# Shaping a nanobody against EIF1AD

A phenylalanine sits on a strand of the probable RNA-binding protein EIF1AD, offering an aromatic ring amid hydrophobic side chains, with a short loop and a helix nearby. This is the site our nanobody addresses. All structures and binding outcomes here come from computation, and none has been tested at the bench.

Target sequence: MSKTTKKKHVTKEVMDDFVLPEEKEQIVMVTAGRGNNLHEVQDPSGNRFLVSMPTKFRKNVWIKRGDFIIVNPIEEGDRVKAEIVSILYKDQIKYIKDEGKW

Starting nanobody: QVQLQESGGGLVEAGGSLRLSCLGSGLTESFYAVGWFRQAPGKEREFVASIMFEFGLTNYADSVKGRFTISRDNAKNTVYLQMSSLKPEDTAVYYCAGLTYYGDQVWGQGTQVTVSS

In silico complex, binder last:
Amino acid sequence: MSKTTKKKHVTKEVMDDFVLPEEKEQIVMVTAGRGNNLHEVQDPSGNRFLVSMPTKFRKNVWIKRGDFIIVNPIEEGDRVKAEIVSILYKDQIKYIKDEGKW
Amino acid sequence: QVQLQESGGGLVEAGGSLRLSCLGSGLTESFYAVGWFRQAPGKEREFVASIMFEFGLTNYADSVKGRFTISRDNAKNTVYLQMSSLKPEDTAVYYCAGLTYYGDQVWGQGTQVTVSS
């Protein structure tokens, strides 16, 4: 959690590449952090599973319970079912809504 | 503490329509999403549809796409499931569930939908 302008500015770096979910991707809600770059999420069907945060995200990019993210399924995942593709913030949410994809 | 109450179930002929309602005061304050689920006799409960309030994002099970529509009316604290082109295999008890930011699910009592041929 950060309320500083600089942390929000770094977070908006991800939003400069406004993207829509691809065919196999889905939007999920973060329910918990699990360490080791793993997070527990809940999908629209109410299913909970683990997702991984790829190394391309900076250390100062934080996600927490209540955040929404786009994930891409991992075909051979055992306990980790998907990888984080994007972190959705309120400005990104408005963009997705304005594009008529929601 | 929000409680959910379904209504609108009943008997309908195949090809017919029903609208289910899920009422709960403060839905958008308590839940990030509401979903509809159903359970037919001898089967496990399955996902039908959901709506995420922040985005207005809707999701549907493949078996109901194009026939069912989920929507909300914030002024009435209600989420609806409009069911059309009903089939006998849609017969089930339908439940609404509120999904919290902690991953918990708050369930209604269920409403019976029976589709006759």
């Amino acid at each position: 959690m950060s309320k500083t302008t600089k942390k929000k500015h770094v977070t908006k770096e991800v939003m400069d590449d406004f993207v829509l979910p691809e065919e196999k991707e889905q939007i999920v809600m973060v329910t918990a952090g699990r360490g080791n770059n793993l997070h527990e999420v809940q999908d629209p069907s109410g299913n909970r599973f683990l997702v991984s945060m790829p190394t391309k995200f900076r250390k100062n990019v934080w996600i927490k319970r209540g955040d929404f993210i786009i994930v891409n399924p991992i075909e051979e995942g055992d306990r980790v079912k998907a990888e984080i593709v994007s972190i959705l913030y309120k400005d990104q949410i408005k963009y997705i809504k304005d594009e008529g994809k929601w | 503490q929000v409680q959910l109450q379904e209504s609108g179930g009943g008997l309908v002929e195949a090809g017919g329509s029903l609208r289910l309602s899920c009422l709960g005061s403060g839905l958008t304050e308590s839940f990030y999403a509401v979903g509809w689920f159903r359970q037919a006799p001898g089967k496990e409960r399955e996902f039908v549809a959901s709506i995420m309030f922040e985005f207005g994002l809707t999701n549907y099970a493949d078996s109901v796409k194009g026939r069912f529509t989920i929507s909300r009316d914030n002024a009435k604290n209600t989420v609806y499931l409009q069911m059309s082109s009903l089939k006998p295999e849609d017969t089930a008890v339908y439940y609404c569930a509120g999904l919290t930011y902690y991953g918990d699910q708050v369930w209604g009592q269920g409403t019976q939908v029976t589709v006759s041929s």

Residues are numbered sequentially along each chain, not by an antibody scheme. At the start, Y32 in the binder's CDR1 lies against target M29 and F68 and hydrogen-bonds to target Q42. CDR2 spans target P44, F68 and the helix bearing I93, while CDR3 reaches target Q42, G46 and R65. Each trial modifies the baseline, the best design so far, and is compared with it.

## 1. L99F/Y101W

Predicted affinity increases with these CDR3 swaps. Binder L99 only grazes the target's Q42–G46 stretch, whereas F99 rests on S45 and G46 there. W101 keeps the tyrosine's contact with target M29 and trades G66 for R65. Larger aromatic faces may cover the surface better, though neither swap can be credited alone. Both enter the baseline.

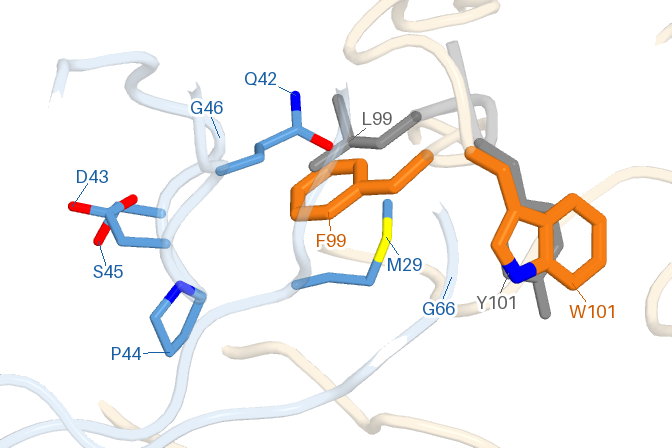
L99F/Y101W near target M29, S45, G46 and G66, with old side chains gray, new ones orange and target residues blue. Dashes in these pictures mark polar contacts in a single prediction; the discussion ignores those that don't recur across predictions.

## 2. Y102R/Q105A

This CDR3 pair is predicted to be harmful. Binder Y102 lies against target R65, and arginine replaces that packing with a nearby positive charge, which probably repels. A105 gives up the glutamine's hydrogen bond to the target G46 backbone. A new salt bridge from binder E54 to target K90 apparently does not compensate, and the baseline stands.

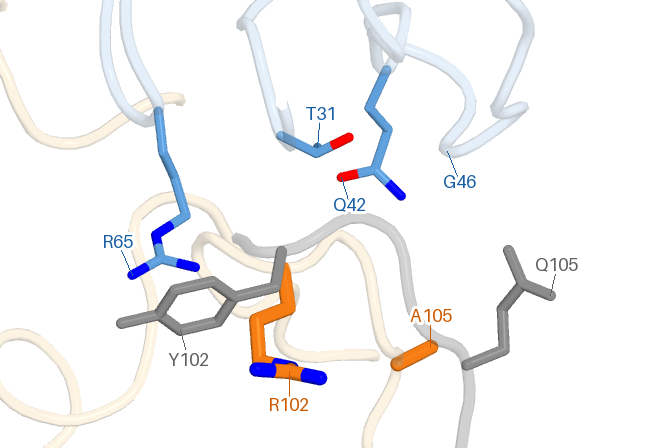
Y102R/Q105A beside target Q42, G46 and R65.

## 3. E54W/T100Q

The variant ranks far lower and is discarded. In the baseline, CDR2's E54 only brushes target F68, and CDR3's T100 skims target M29 and Q42. Both replacements are bulkier and might crowd the interface, but the variant cannot be placed reliably enough to tell.

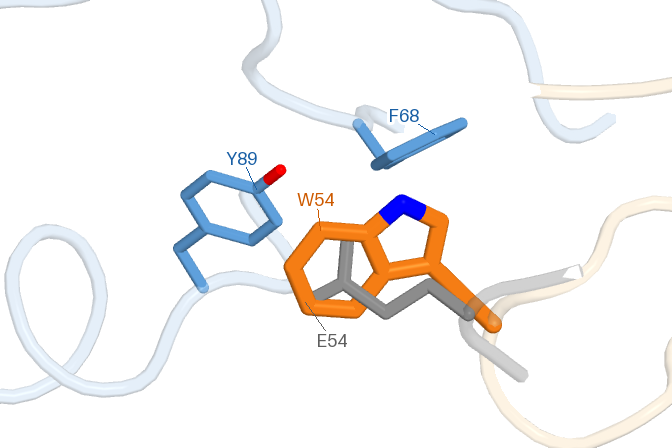
E54W laid onto the baseline pose, near target F68 and Y89.

## 4. Y32W

This single swap is predicted to be beneficial. Tryptophan keeps the tyrosine's packing on target M29 and F68 and its hydrogen bond to Q42, and adds packing on Q42 and D43. The indole seems to suit this mixed patch because it offers a wider ring along with a hydrogen-bond donor. Binder F99 also gains contact with target Q42, and binder W101 with target G66. W32 joins the baseline.

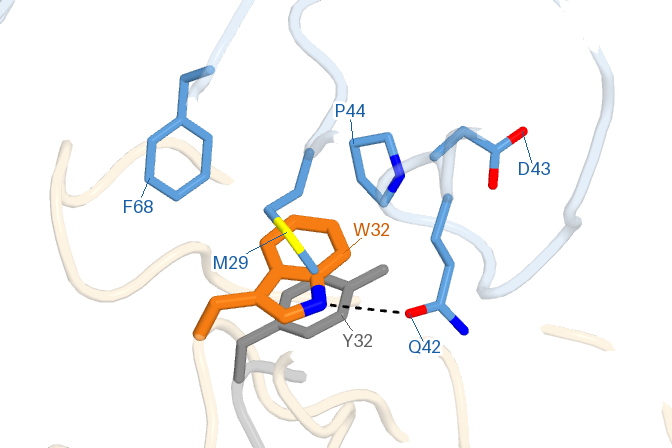
Y32W among target M29, Q42, D43 and F68.

## 5. W32L/F99A

Predicted affinity is much lower, and no dependable binding pose emerges. Leucine lacks the ring and donor that W32 presents to target M29, Q42 and F68, while alanine removes the ring covering target P44–G46. Losing both aromatics plausibly strips the core of the interface, so the baseline keeps them.

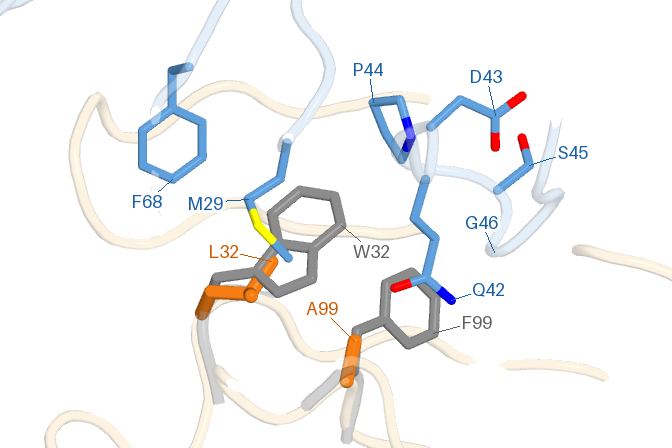
W32L/F99A superimposed on the baseline pose, with target M29, Q42–G46 and F68.

## 6. L57T/T100V

These swaps are predicted to be strongly deleterious and are dropped. The shorter T57 loses the leucine's contact with target W102. V100, like threonine, only skims target M29 and Q42, yet binder W32 and G103 both lose their hydrogen bonds to that glutamine. The interface may have shifted, but the contacts do not show which swap is responsible.

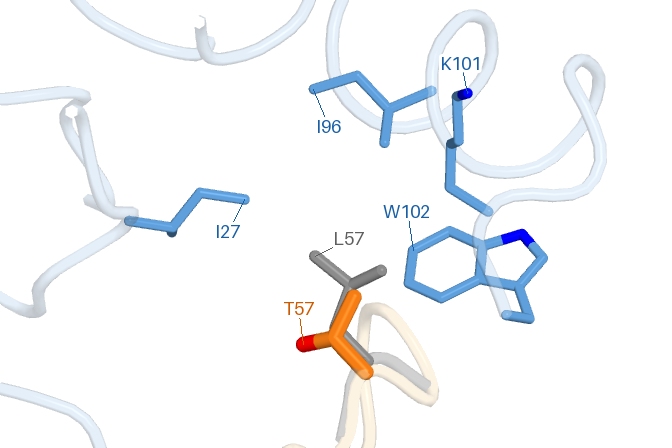
L57T near target I27, I96 and W102.

## 7. F99G

Predicted affinity decreases. Without a side chain, position 99 hardly reaches target Q42 and P44–G46. Binder W32 and A33 gain contact with target P44, but binder F47 and S50 lose their hold on the same loop. The phenyl ring seems to help seat that loop, and F99 stays.

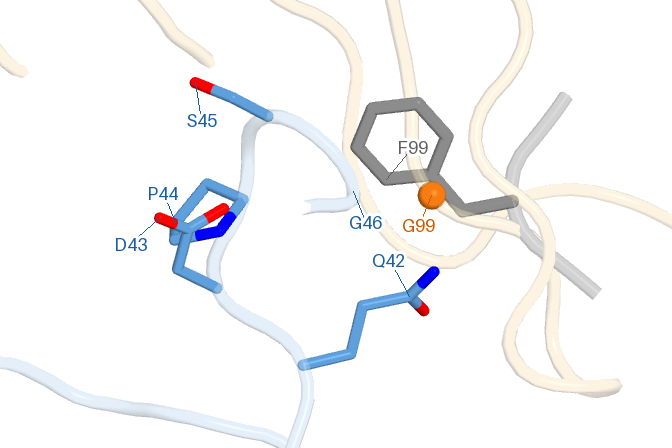
F99G alongside target Q42–G46.

## 8. S50M/G103Q

The pair ranks far below the baseline, leaving the pose uncertain, and is not kept. Binder S50 hydrogen-bonds to the target P44 backbone, and methionine has no hydroxyl for that job. Binder G103 bonds through its own backbone to target Q42, a close approach that a long side chain could disturb.

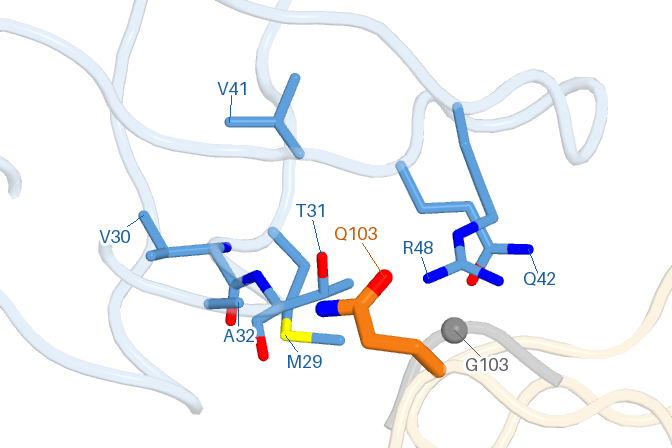
G103Q laid onto the baseline pose, near target T31, Q42 and R48.

## 9. F55S/L57Y

Predicted affinity is lower with these CDR2 swaps. Binder F55 nestles among target I27, F68, L88, I93 and I96, whereas S55 meets only target W102. Y57 loses the leucine's contact with that tryptophan and just brushes target P21 and I27. Uncovering the hydrophobic patch is a likely cost, and the baseline holds.

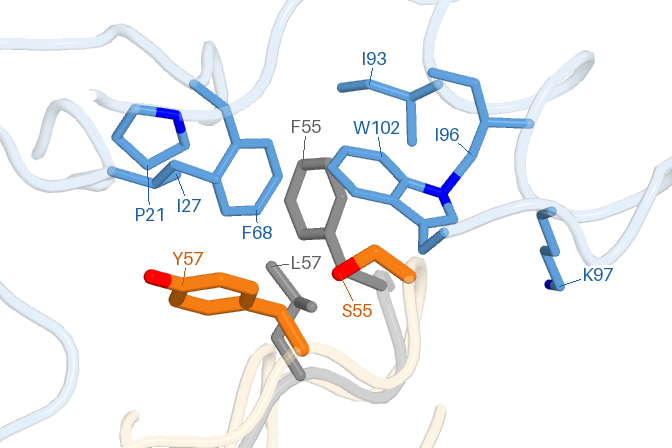
F55S/L57Y with target I27, F68, I93 and W102.

## 10. E54S

This swap is predicted to be neutral. Binder E54 now rests against target F68 and I93, while serine only grazes them and K97. The glutamate's packing therefore appears to contribute little. With no clear gain, E54 remains.

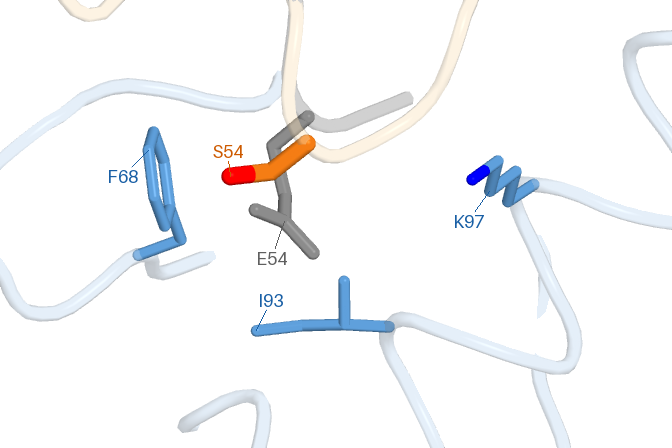
E54S beside target F68, I93 and K97.

## 11. S50Y/N59R/Y102F

The combination ranks lower and is set aside. Y50 exchanges the serine's hydrogen bond for packing on target P44 and S45, R59 loses the asparagine's contact with P44, and F102 still meets target R65. Although other binder residues gain loop contacts, W32 loses its bond to target Q42. Extra packing may be a poor substitute for these hydrogen bonds.

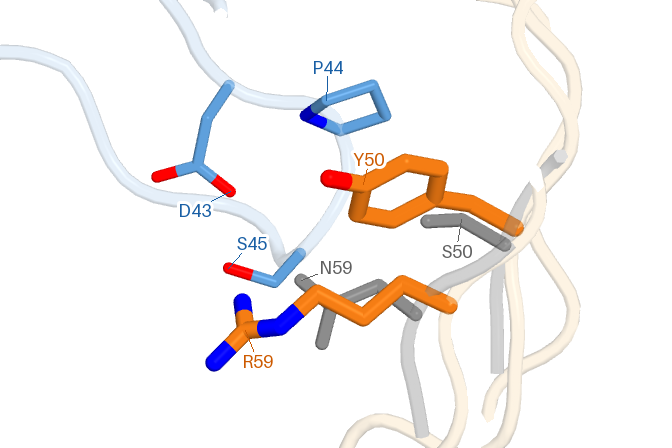
S50Y/N59R next to target D43, P44 and S45.

## 12. F55N/G56L/T100A

Predicted affinity decreases sharply, and the variant has no trustworthy pose. Polar N55 seems a poor match for the hydrophobic patch around target F68 and I93. L56 could also restrict CDR2 where glycine allows flexibility, and A100 removes a hydroxyl from CDR3. These effects cannot be separated, and none of the swaps is kept.

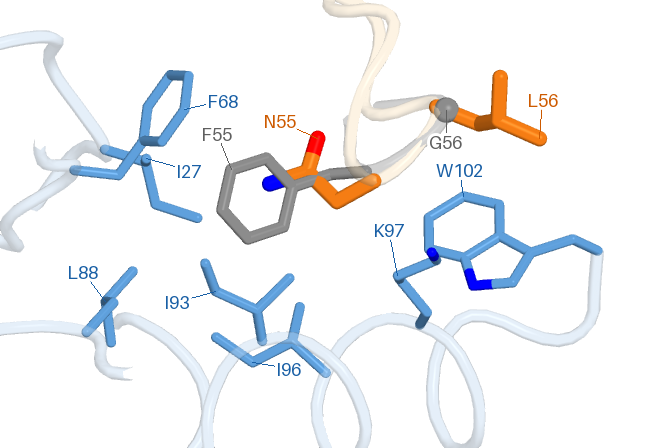
F55N/G56L superimposed on the baseline pose, with target F68, I93, K97 and W102.

## 13. F55I/G103Y

Together these are predicted to be very harmful. I55 still meets target I27, F68 and I93 but no longer reaches L88 or I96. Y103 lies against target E40 and R48, and its backbone bond moves from target Q42 to R48. The new contacts apparently cannot replace the old, so the baseline is unchanged.

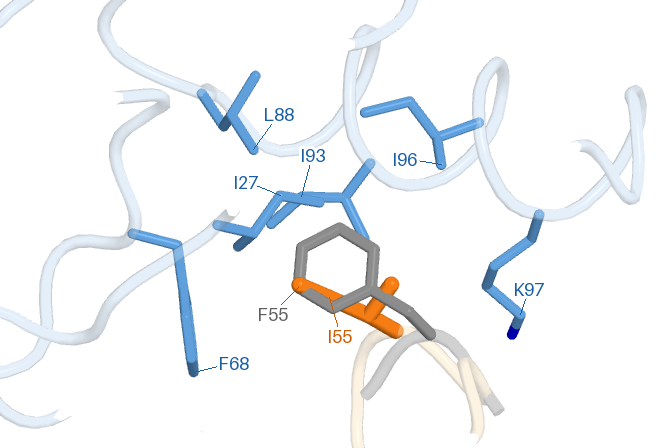
F55I among target I27, F68, L88, I93 and I96.

## 14. W32Y/S50R/G103R

This variant ranks much lower and is rejected, with no reliable placement on the target. Y32 undoes an earlier gain. The arginines put long, charged chains where small residues hydrogen-bond to target P44 and Q42, so crowding is plausible, as is repulsion between binder R103 and target R48.

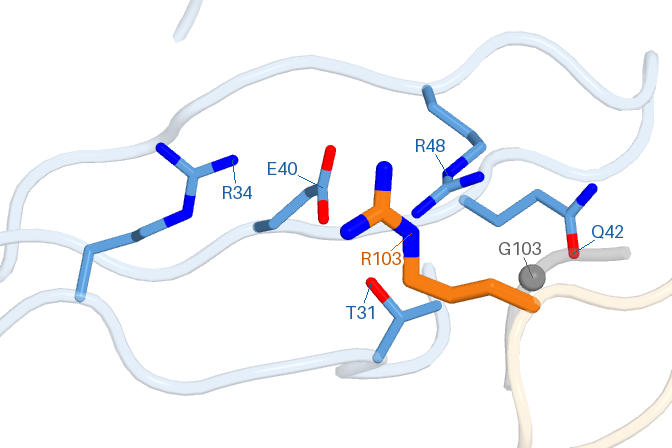
G103R laid onto the baseline pose, near target E40, Q42 and R48.

## 15. G56D/N59H/Q105I

These swaps are predicted to be helpful. Where G56 only brushes target W102, D56 lies against K97 on the target helix and forms a salt bridge with it. H59 preserves the contact with target P44, and I105, like the glutamine in this baseline, only skims target Q42 and G46.

The salt bridge is the most visible explanation, though it is not tested alone. The gain comes despite binder R72 approaching the like-charged target K97 and binder L57 leaving target W102. All three swaps enter the baseline.

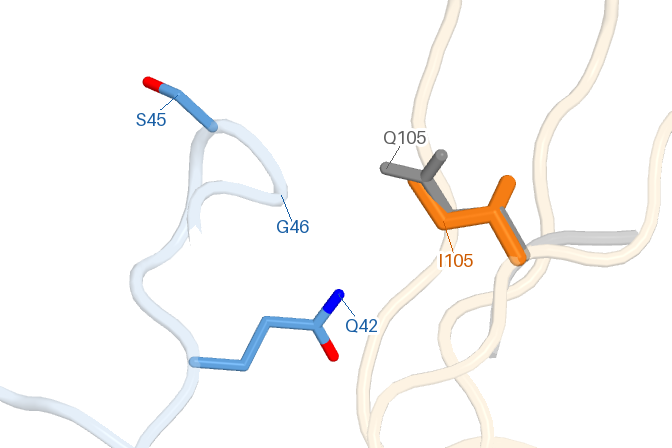
Q105I near target Q42, S45 and G46.

## 16. W32I

Predicted affinity is far lower, and the pose becomes unreliable. Isoleucine is hydrophobic, but it has neither the flat face that W32 lays on target M29 and F68 nor a donor for target Q42. This isolated swap suggests that hydrophobicity alone is insufficient here. W32 stays.

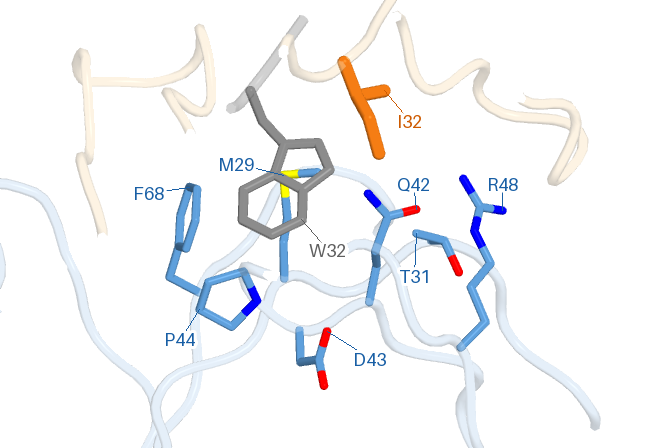
W32I with target M29, Q42, D43 and F68.

## 17. E54P/F55Y/G103S

The set is predicted to be deleterious and is not adopted. P54 loses contact with the target, Y55 retains only target I93 from the hydrophobic patch, and binder D56 loses its salt bridge. Proline or the added hydroxyl may reposition CDR2. S103 looks less suspect, keeping the backbone bond to target Q42 and adding a hydrogen bond to target R48.

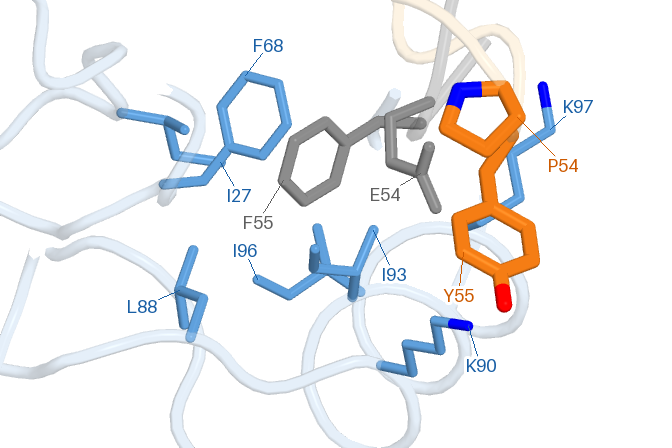
E54P/F55Y near target F68, L88, I93 and K97.

## What this target wants

The best design comes from trial 15. It carries Y32W/G56D/N59H/L99F/Y101W/Q105I and ranks far higher than the start, with a confidently predicted interface.

Final nanobody: QVQLQESGGGLVEAGGSLRLSCLGSGLTESFWAVGWFRQAPGKEREFVASIMFEFDLTHYADSVKGRFTISRDNAKNTVYLQMSSLKPEDTAVYYCAGFTWYGDIVWGQGTQVTVSS

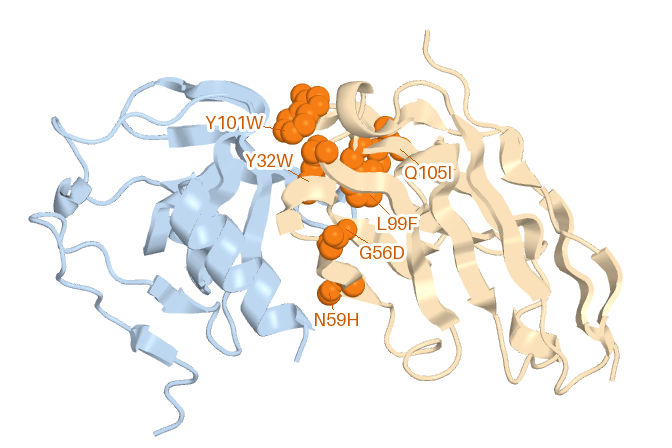
The whole final complex, with the target pale blue, the binder pale orange and side chains that differ from the start as orange spheres.

The predictions favor an aromatic core on the binder. Single swaps support tryptophan at 32, spanning target M29 and F68 while bonding to Q42, and phenylalanine at 99, covering target P44–G46. Combined swaps suggest that phenylalanine also suits 55, on the patch formed by target I27, F68, L88, I93 and I96.

Around this core, the favored design sets W101 on target M29, G66 and F68, and Y102 on target R65. Its acidic D56 and D104 pair with target K97 and R48, respectively. Small residues at binder 50 and 103 preserve hydrogen bonds to target P44 and Q42, while binder 54 tolerates serine.

The predictions argue most directly against an aliphatic residue at binder 32 or removal of the ring at 99. More tentatively, because these swaps always come with others, they disfavor bulk at binder 50 or 103, replacement of binder F55 or T100, and a positive charge beside target R65.